The surface covered by this antibody was built mostly from helices, with a few loop residues at their side, and it mixed nonpolar side chains with both acidic and basic ones. It belonged to a Ner winged helix-turn-helix DNA-binding domain-containing protein from Alphaproteobacteria. The binder was an Fv, a pair of heavy and light variable domains.

The target sequence: MARTADMVPAEIRFRLNSKGLTFADVDRAYGLKDGTARKAARQPHIDGELAIAEMLSCSPRELWPSRFGVGGKRLKPQPVKNYTDPPRLSHRQKQRAA

The starting antibody: VH: DVQLQESGPSLVKPSQTLSLTCSVTGDSVSFGFWSWIRKFPGNRLEYMGYVNFEGKTFYNPSLKSRISITRDTSKNQYYLDLNSVTTEDTATYYCANLYRGYWGQGTLVTVSA VL: DIVLTQSPATLSVTPGNSVSLSCRASQSVERRLHWYQQKSHESPRLLIKYATSLQSGIPSRFSGSGSGTDFTLSINSVETEDFGMYFCQQSDSQPMTFGGGTKLEIK

Computed backbone of the complex, before any changes:
């Protein structure tokens, strides 16, 4: 499936549910901290992105094109517009621990 | 608490099939990734493969299709079969769920005539 | 296969001092690098997952850092129960692979 926009969290949840899985199941299967997969569906979080993508048998770029640039390389840093949490001005959050 | 326990023979003759069982309590083998790892003399660890929640498997190509990993969800067990063993397969075999950090205690299997 | 190279092979330390153990991957594994401790006649024990996350029940004197290809396990104020083997393991690409290990021993 060729996508020009990121898959919304509700659709990601729906696809997981069709396989009998929840976001919490993704966290448990990959030893991730509670809430990691759900957060990755909303905003950049590399460990959650890879876990969801593997569970859905696709690449992270297929799910979140906006997180990747030319040549398919994941953007570093991620554009500020990709984040949905309340802004933390002038701070960079550490990656969530798994 | 989750516990994994390997069982099976400690001595296998060359050319035979090595068969091991991992019994799991405290978690279900119908979910997650369930692996076999072996540790050779000299402390080298080799990842052998897994069976996952869909019953799909991955096998290390180094084992050249000699390996089979299966599961029985009703007994909450999963299994290793390694065909055509040689003395180079002598190792301590572990069952494990690597993502969650669960390991069995390990079982030494010696391949010797 | 992704090769994980651990250095040094053996590290001798006096209890109370701090040490760092290195793991270098032959290609980027992002943050999917994990650290294990294995003492004689025991199973491996997960210490650090995803490069930096301390596993529940592991003392805070253990910490991990790095991403991509270069990773470090640090132990502040080594205690006598810390001596043993330490392995890194990657889960980025199949097959998963382990490093050759670093033996931490008393000086």
């Amino acid at each position: 499936m060729a996508r020009t926009a990121d898959m919304v969290p509700a659709e990601i949840r729906f696809r997981l549910n069709s396989k009998g899985l929840t976001f919490a199941d993704v966290d448990r299967a990959y030893g991730l901290k509670d809430g990691t997969a759900r957060k990755a569906a909303r905003q950049p979080h590399i460990d959650g992105e890879l876990a969801i993508a593997e569970m859905l048998s696709c690449s992270p770029r297929e799910l979140w094109p906006s997180r990747f640039g030319v040549g398919g390389k994941r953007l570093k840093p991620q554009p500020v517009k990709n984040y949905t949490d309340p802004p933390r001005l002038s701070h960079r959050q550490k990656q969530r621990a798994a | 608490d989750v516990q994994l326990q390997e069982s099976g023979p400690s001595l296998v003759k060359p050319s035979q099939t090595l068969s091991l069982t991992c019994s799991v309590t405290g978690d279900s083998v119908s979910f997650g990734f369930w692996s076999w790892i072996r540790k050779f003399p000299g402390n080298r660890l080799e990842y052998m493969g897994y069976v996952n929640f869909e019953g799909k498997t991955f096998y290390n190509p180094s084992l050249k299709s000699r390996i089979s990993i299966t599961r029985d969800t009703s007994k909450n067990q999963y299994y290793l079969d390694l065909n055509s063993v040689t003395t180079e397969d002598t190792a301590t075999y572990y069952c494990a769920n690597l993502y969650r950090g669960y390991w069995g205690q390990g079982t030494l299997v010696t391949v010797s005539a | 296969d992704i090769v994980l190279t651990q250095s040094p092979a053996t590290l001798s330390v006096t209890p109370g001092n701090s040490v760092s153990l290195s793991c270098r991957a032959s290609q980027s594994v992002e943050r999917r690098l994990h650290w294990y401790q294995q003492k004689s006649h025991e199973s491996p024990r997960l210490l650090i997952k995803y490069a930096t996350s301390l596993q529940s029940g592991i003392p805070s004197r253990f910490s991990g850092s790095g991403s991509g290809t270069d990773f470090t396990l640090s132990i502040n104020s080594v205690e006598t129960e810390d001596f043993g083997m330490y392995f890194c393991q990657q889960s980025d690409s199949q097959p998963m692979t382990f490093g050759g290990g670093t033996k931490l021993e008393i000086k």

All structures here were modeled, and all binding outcomes were predicted from them rather than measured. Each design added a mutation to the parent, meaning the best design up to that point. Antibody residues are labeled heavy or light and are numbered sequentially along each chain, not by a standard antibody scheme.

The first design put phenylalanine in place of heavy Tyr50, in CDR-H2, and it ranked lower than the parent. The tyrosine had only grazed target Glu54, and phenylalanine, the same ring without the hydroxyl, made no lasting contact with the target. The hydroxyl may have offered a useful polar neighbor to that acid.

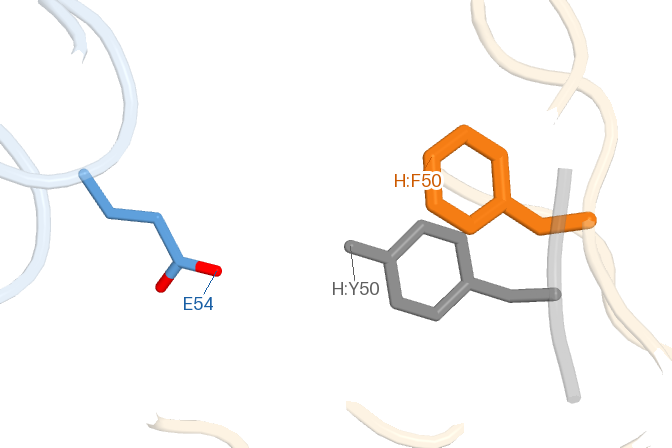
Phenylalanine (orange) in place of heavy Tyr50 (gray), with target Glu54 in blue. Throughout, dashed lines are the polar contacts of just the one model drawn; only those that persist from model to model count as bonds in the text.

Histidine in place of light Tyr50, in CDR-L2, was predicted to be severely damaging. In the parent, this tyrosine hydrogen-bonded to the backbone of target Tyr30 and rested against target Leu32 and Asp47. The histidine variant could not be placed on the target with confidence. Its smaller ring plausibly could not supply the same combination of reach and packing.

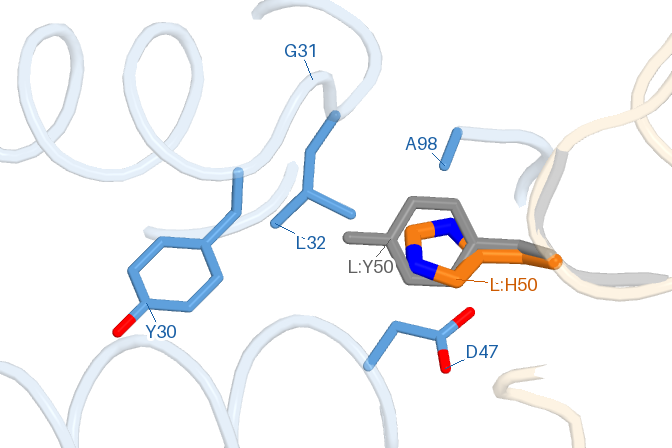
Histidine in place of light Tyr50, laid onto the parent's pose, with target Tyr30, Gly31, Leu32 and Asp47.

With threonine in place of heavy Phe33, in CDR-H1, the design ranked far lower. The phenylalanine had lain against target Tyr30, and no reliable binding arrangement emerged without it. A short, branched side chain probably could not stand in for that meeting of aromatic residues.

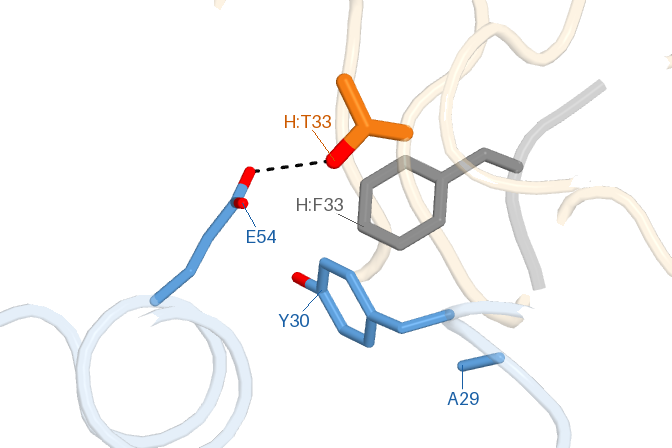
Threonine in place of heavy Phe33, near target Ala29, Tyr30 and Glu54.

Tryptophan in place of heavy Phe53, in CDR-H2, was predicted to be advantageous. Both rings packed against target Met55, whose flexible, sulfur-containing side chain suits an aromatic face. Elsewhere, heavy Phe31 now reached target Met55, light Arg31 packed against target Asp47, and light Arg32 formed a salt bridge with target Glu54. The broader ring may have seated the whole antibody more snugly. This design became the parent.

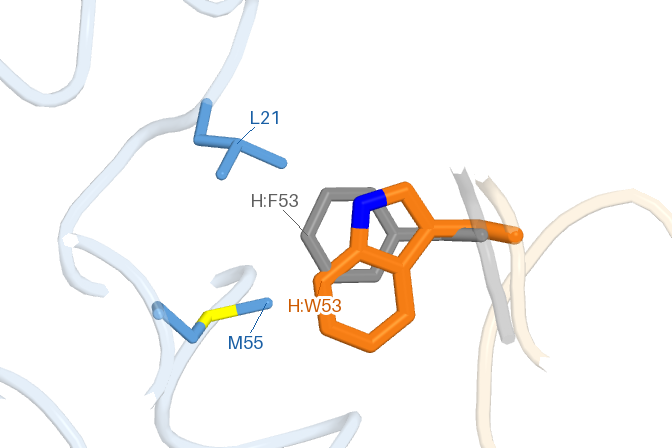
Tryptophan in place of heavy Phe53, beside target Leu21 and Met55.

On that background, isoleucine in place of light Tyr50 ranked far lower. Where the tyrosine had bonded to the backbone of target Tyr30 and covered target Leu32 and Asp47, the variant gave no dependable pose. Isoleucine has neither a flat ring nor a hydroxyl, so nonpolar bulk alone seemed insufficient here.

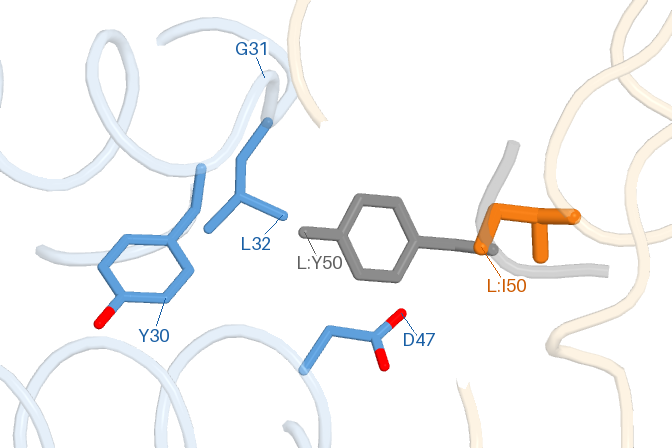
Isoleucine in place of light Tyr50, with target Tyr30, Gly31, Leu32 and Asp47.

In CDR-H3, asparagine in place of heavy Tyr99 was predicted to be very damaging. Like heavy Phe33, this tyrosine had leaned on target Tyr30. The modeled complex became uncertain with asparagine, perhaps because a small polar amide offered too little surface to that aromatic partner.

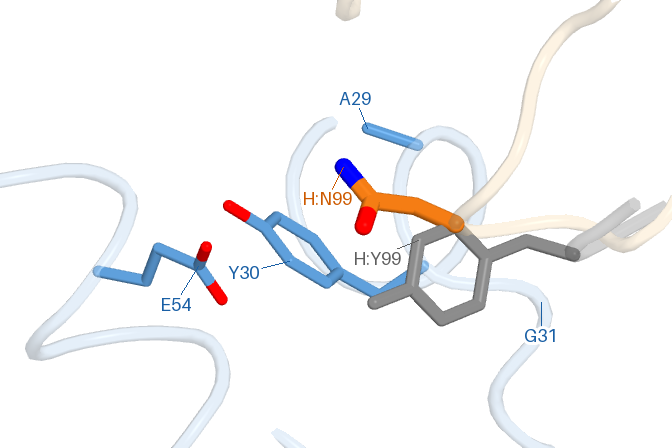
Asparagine in place of heavy Tyr99, with target Ala29, Tyr30, Gly31 and Glu54.

A design with lysine in place of light Arg31, in CDR-L1, ranked lower. Arginine had both packed against target Asp47 and formed a salt bridge with it, whereas lysine found no steady partner. Light Arg32 switched its salt bridge from target Glu54 to Asp47, and heavy Phe31 lost touch with target Met55. Keeping the positive charge was apparently no substitute for arginine's longer reach and flat guanidinium group.

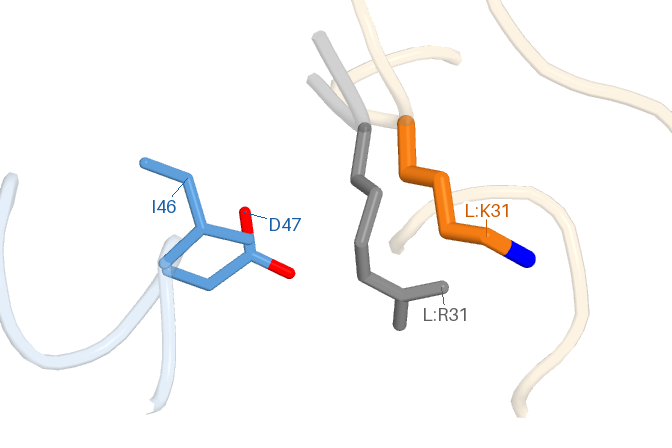
Lysine in place of light Arg31, near target Ile46 and Asp47.

Asparagine in place of light Tyr50 ranked far below the parent. The tyrosine's hydrogen bond to the target Tyr30 backbone and its packing on target Leu32 and Asp47 gave way to no persistent contact. Light Arg31 also stopped packing against target Asp47, and light Arg32 lost its salt bridge to target Glu54. An amide can form hydrogen bonds, but this one was probably too short to reach.

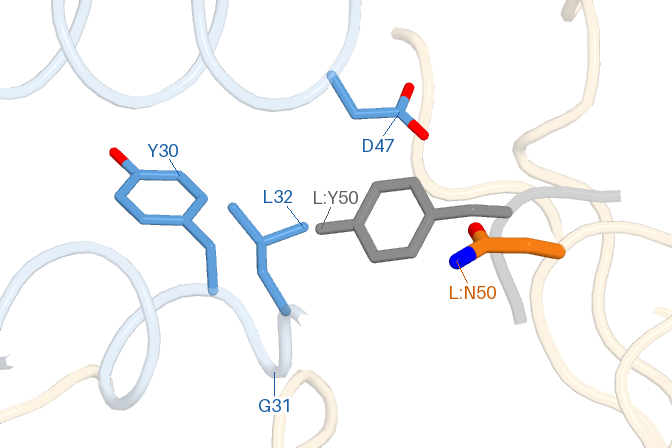
Asparagine in place of light Tyr50, with target Tyr30, Gly31, Leu32 and Asp47.

Tryptophan in place of light Tyr50 was predicted to be highly damaging. The large ring did pack, touching target Tyr30, Leu32, Asp47 and Leu50, but it lacked the tyrosine's backbone hydrogen bond. New hydrogen bonds joined heavy Tyr99 to target Glu54, light Lys49 to the target Tyr30 backbone, and light Ser53 to target Asp47. Meanwhile, light Arg31 lost both its packing and its salt bridge with target Asp47, and heavy Phe31 left target Met55. The extra bulk seemed to force a rearrangement whose new contacts did not repay the losses.

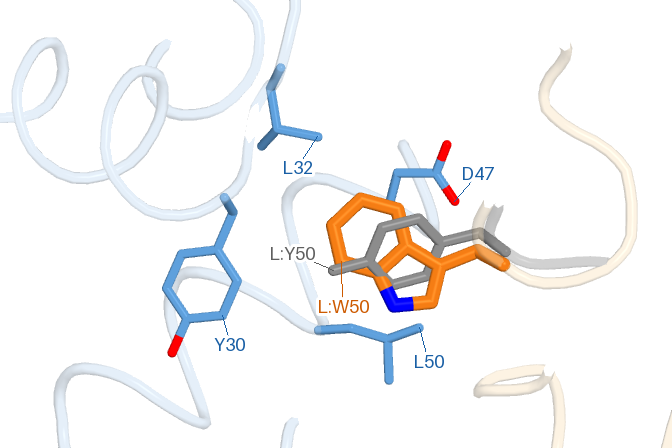
Tryptophan in place of light Tyr50, with the parent laid onto the new pose beside target Tyr30, Leu32, Asp47 and Leu50.

Putting lysine in place of light Arg32, in CDR-L1, gave a design that ranked much lower. The arginine had done two jobs, lying against target Leu50 and pairing with target Glu54. No trustworthy pose was found for the variant, which suggests that arginine's length and shape mattered along with its charge.

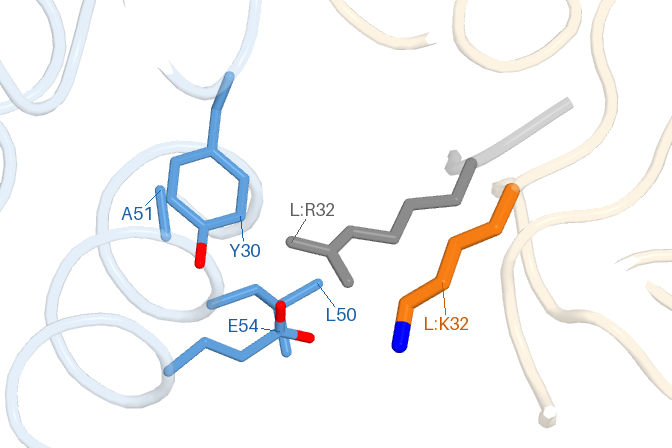
Lysine in place of light Arg32, with target Tyr30, Leu50, Ala51 and Glu54.

Threonine in place of heavy Phe31, in CDR-H1, was predicted to be damaging. The phenylalanine had spread across target Leu21, Asp25, Arg28, Ala29 and Met55, while threonine merely brushed target Arg28. Heavy Tyr99 picked up target Ala29, but light Arg31 lost its packing on target Asp47 and light Arg32 its salt bridge to target Glu54. The smaller residue likely fitted this broad patch less well.

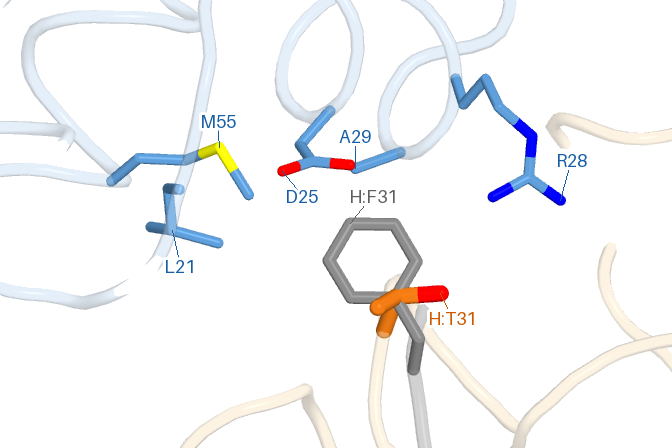
Threonine in place of heavy Phe31, with target Leu21, Asp25, Arg28, Ala29 and Met55.

The design carrying valine in place of heavy Tyr99 ranked far lower. The parent's contact with target Tyr30 gave way to a complex too uncertain to interpret. Since nonpolar valine and polar asparagine had both fared badly, the missing ingredient was probably the ring.

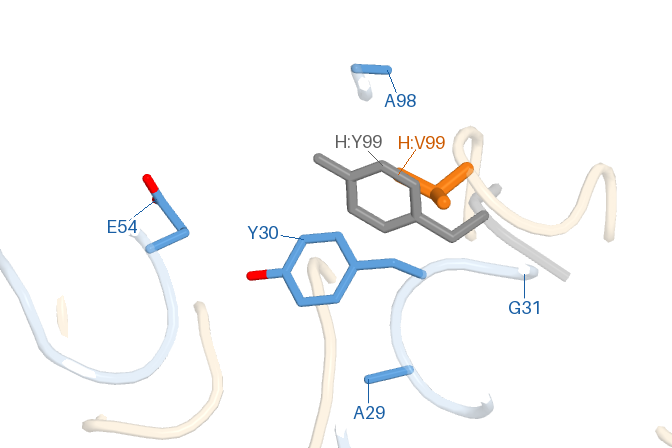
Valine in place of heavy Tyr99, near target Ala29, Tyr30, Gly31 and Glu54.

Histidine in place of light Arg31 ranked below the parent. It settled against target Ile46, giving up the arginine's packing and salt bridge with target Asp47. Histidine is shorter and mostly uncharged at neutral pH, and its new contact apparently did not make up for the ion pair.

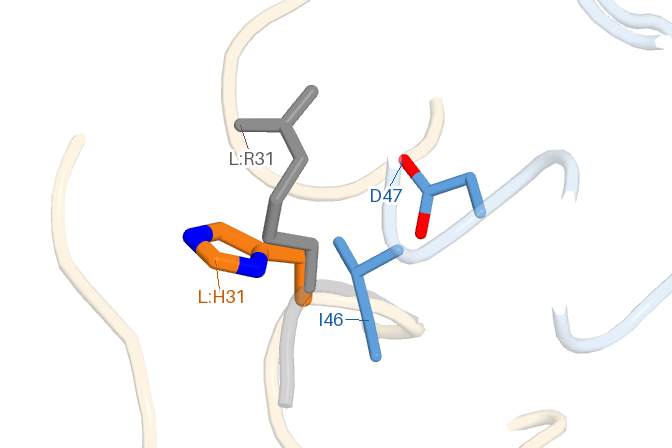
Histidine in place of light Arg31, beside target Ile46 and Asp47.

Asparagine in place of heavy Arg100, in CDR-H3, was predicted to be damaging. The arginine had packed against target Arg28, bringing two positive charges close together. Asparagine removed that pairing and hydrogen-bonded to the backbone of the same residue, which might look like a good trade. However, the packing went too, as did that of light Arg31 on target Asp47, and these losses may have outweighed any relief from repulsion.

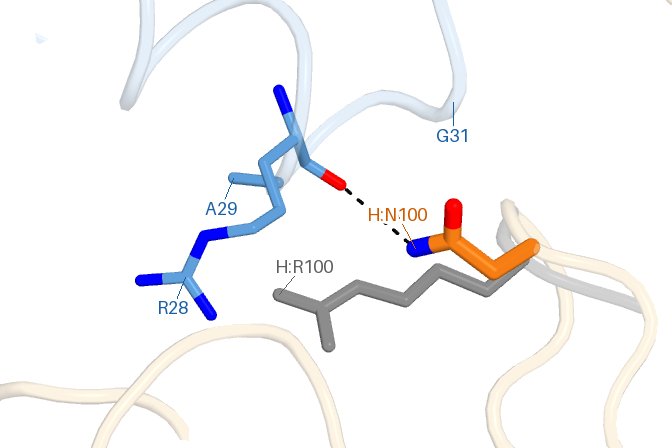
Asparagine in place of heavy Arg100, with target Arg28, Ala29 and Gly31.

In CDR-L3, leucine in place of light Asp92 ranked higher. The aspartate had made no consistent target contact, and leucine only skimmed target Leu50, while light Arg32 gained packing against target Tyr30. So faint a direct contact explains little. Removing a negative charge near a nonpolar target residue may have helped, as may the added arginine packing. This design, which retained heavy Trp53, became the parent.

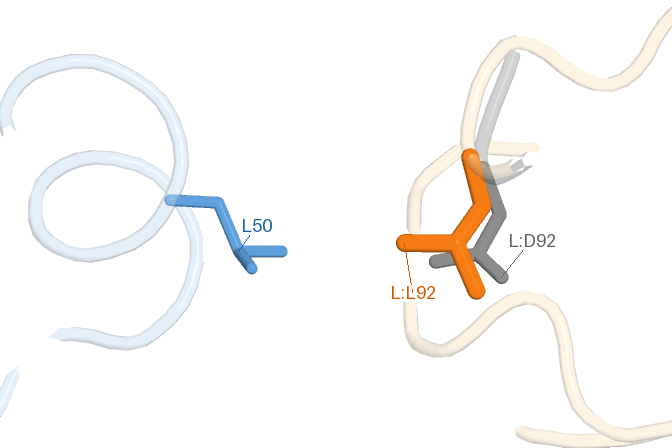
Leucine in place of light Asp92, near target Leu50.

Phenylalanine in place of light Tyr50 ranked far lower than the new parent. It kept the ring that had rested on target Leu32 and Asp47, yet no convincing pose emerged. With only the hydroxyl removed, the result pointed to the hydrogen bond with the target Tyr30 backbone as a key part of the tyrosine's role.

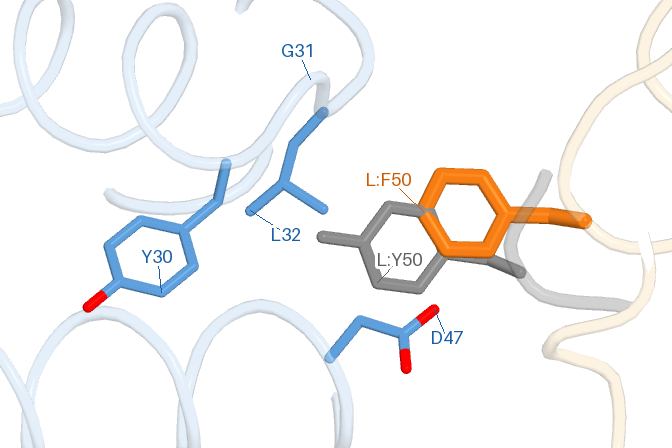
Phenylalanine in place of light Tyr50, with target Tyr30, Gly31, Leu32 and Asp47.

Tryptophan in place of heavy Phe31 was predicted to be severely damaging. Phenylalanine had nestled among target Leu21, Asp25, Arg28, Ala29 and Met55, but the variant could not be positioned reliably. Taken with the threonine result, this suggested a site with a preferred size, which threonine underfilled and tryptophan crowded.

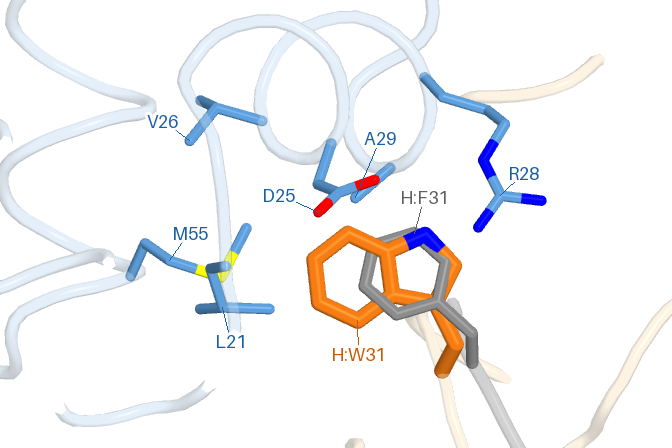
Tryptophan in place of heavy Phe31, with target Leu21, Asp25, Val26, Arg28, Ala29 and Met55.

Phenylalanine in place of heavy Tyr99 was predicted to be tolerated, ranking about level with the parent. It packed against target Tyr30 as the tyrosine had, although a salt bridge between heavy Asp27 and target Arg28 disappeared. Here the ring seemed to do the work, with little need for the hydroxyl. The mutation was not carried forward.

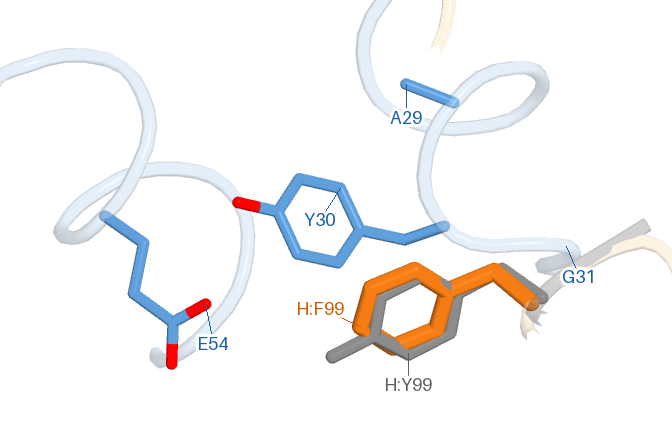
Phenylalanine in place of heavy Tyr99, with target Ala29, Tyr30, Gly31 and Glu54.

The best design overall combined tryptophan in place of heavy Phe53 with leucine in place of light Asp92. It ranked far higher than the starting antibody, and its interface was modeled with confidence.

Its sequence: VH: DVQLQESGPSLVKPSQTLSLTCSVTGDSVSFGFWSWIRKFPGNRLEYMGYVNWEGKTFYNPSLKSRISITRDTSKNQYYLDLNSVTTEDTATYYCANLYRGYWGQGTLVTVSA VL: DIVLTQSPATLSVTPGNSVSLSCRASQSVERRLHWYQQKSHESPRLLIKYATSLQSGIPSRFSGSGSGTDFTLSINSVETEDFGMYFCQQSLSQPMTFGGGTKLEIK

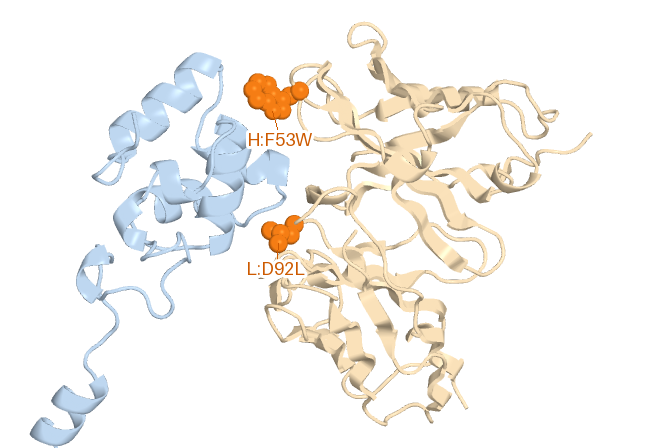
The whole final complex, with the target in pale blue, the antibody in pale orange, and heavy Trp53 and light Leu92 as orange spheres.

The predictions favored a binder built around target Tyr30. Heavy Phe33 and an aromatic ring at heavy position 99, either tyrosine or phenylalanine, packed against it, while light Tyr50 bonded to its backbone. That light position appeared to need both ring and hydroxyl, since every replacement tried ranked far lower. Nearby, arginines were favored at light positions 31 and 32 to meet target Asp47 and Glu54, and leucine was preferred to aspartate at light position 92, next to target Leu50.

Over target Leu21 and Met55, the favored rings differed by position: tryptophan at heavy 53, but phenylalanine at heavy 31. Arginine was preferred to asparagine at heavy 100, despite the neighboring charge of target Arg28. The changes to avoid, by these predictions, were swapping interface rings for small side chains, treating lysine as equivalent to arginine, removing the hydroxyl from Tyr50 of either antibody chain, and putting tryptophan at heavy 31 or light 50, where a smaller ring already fitted.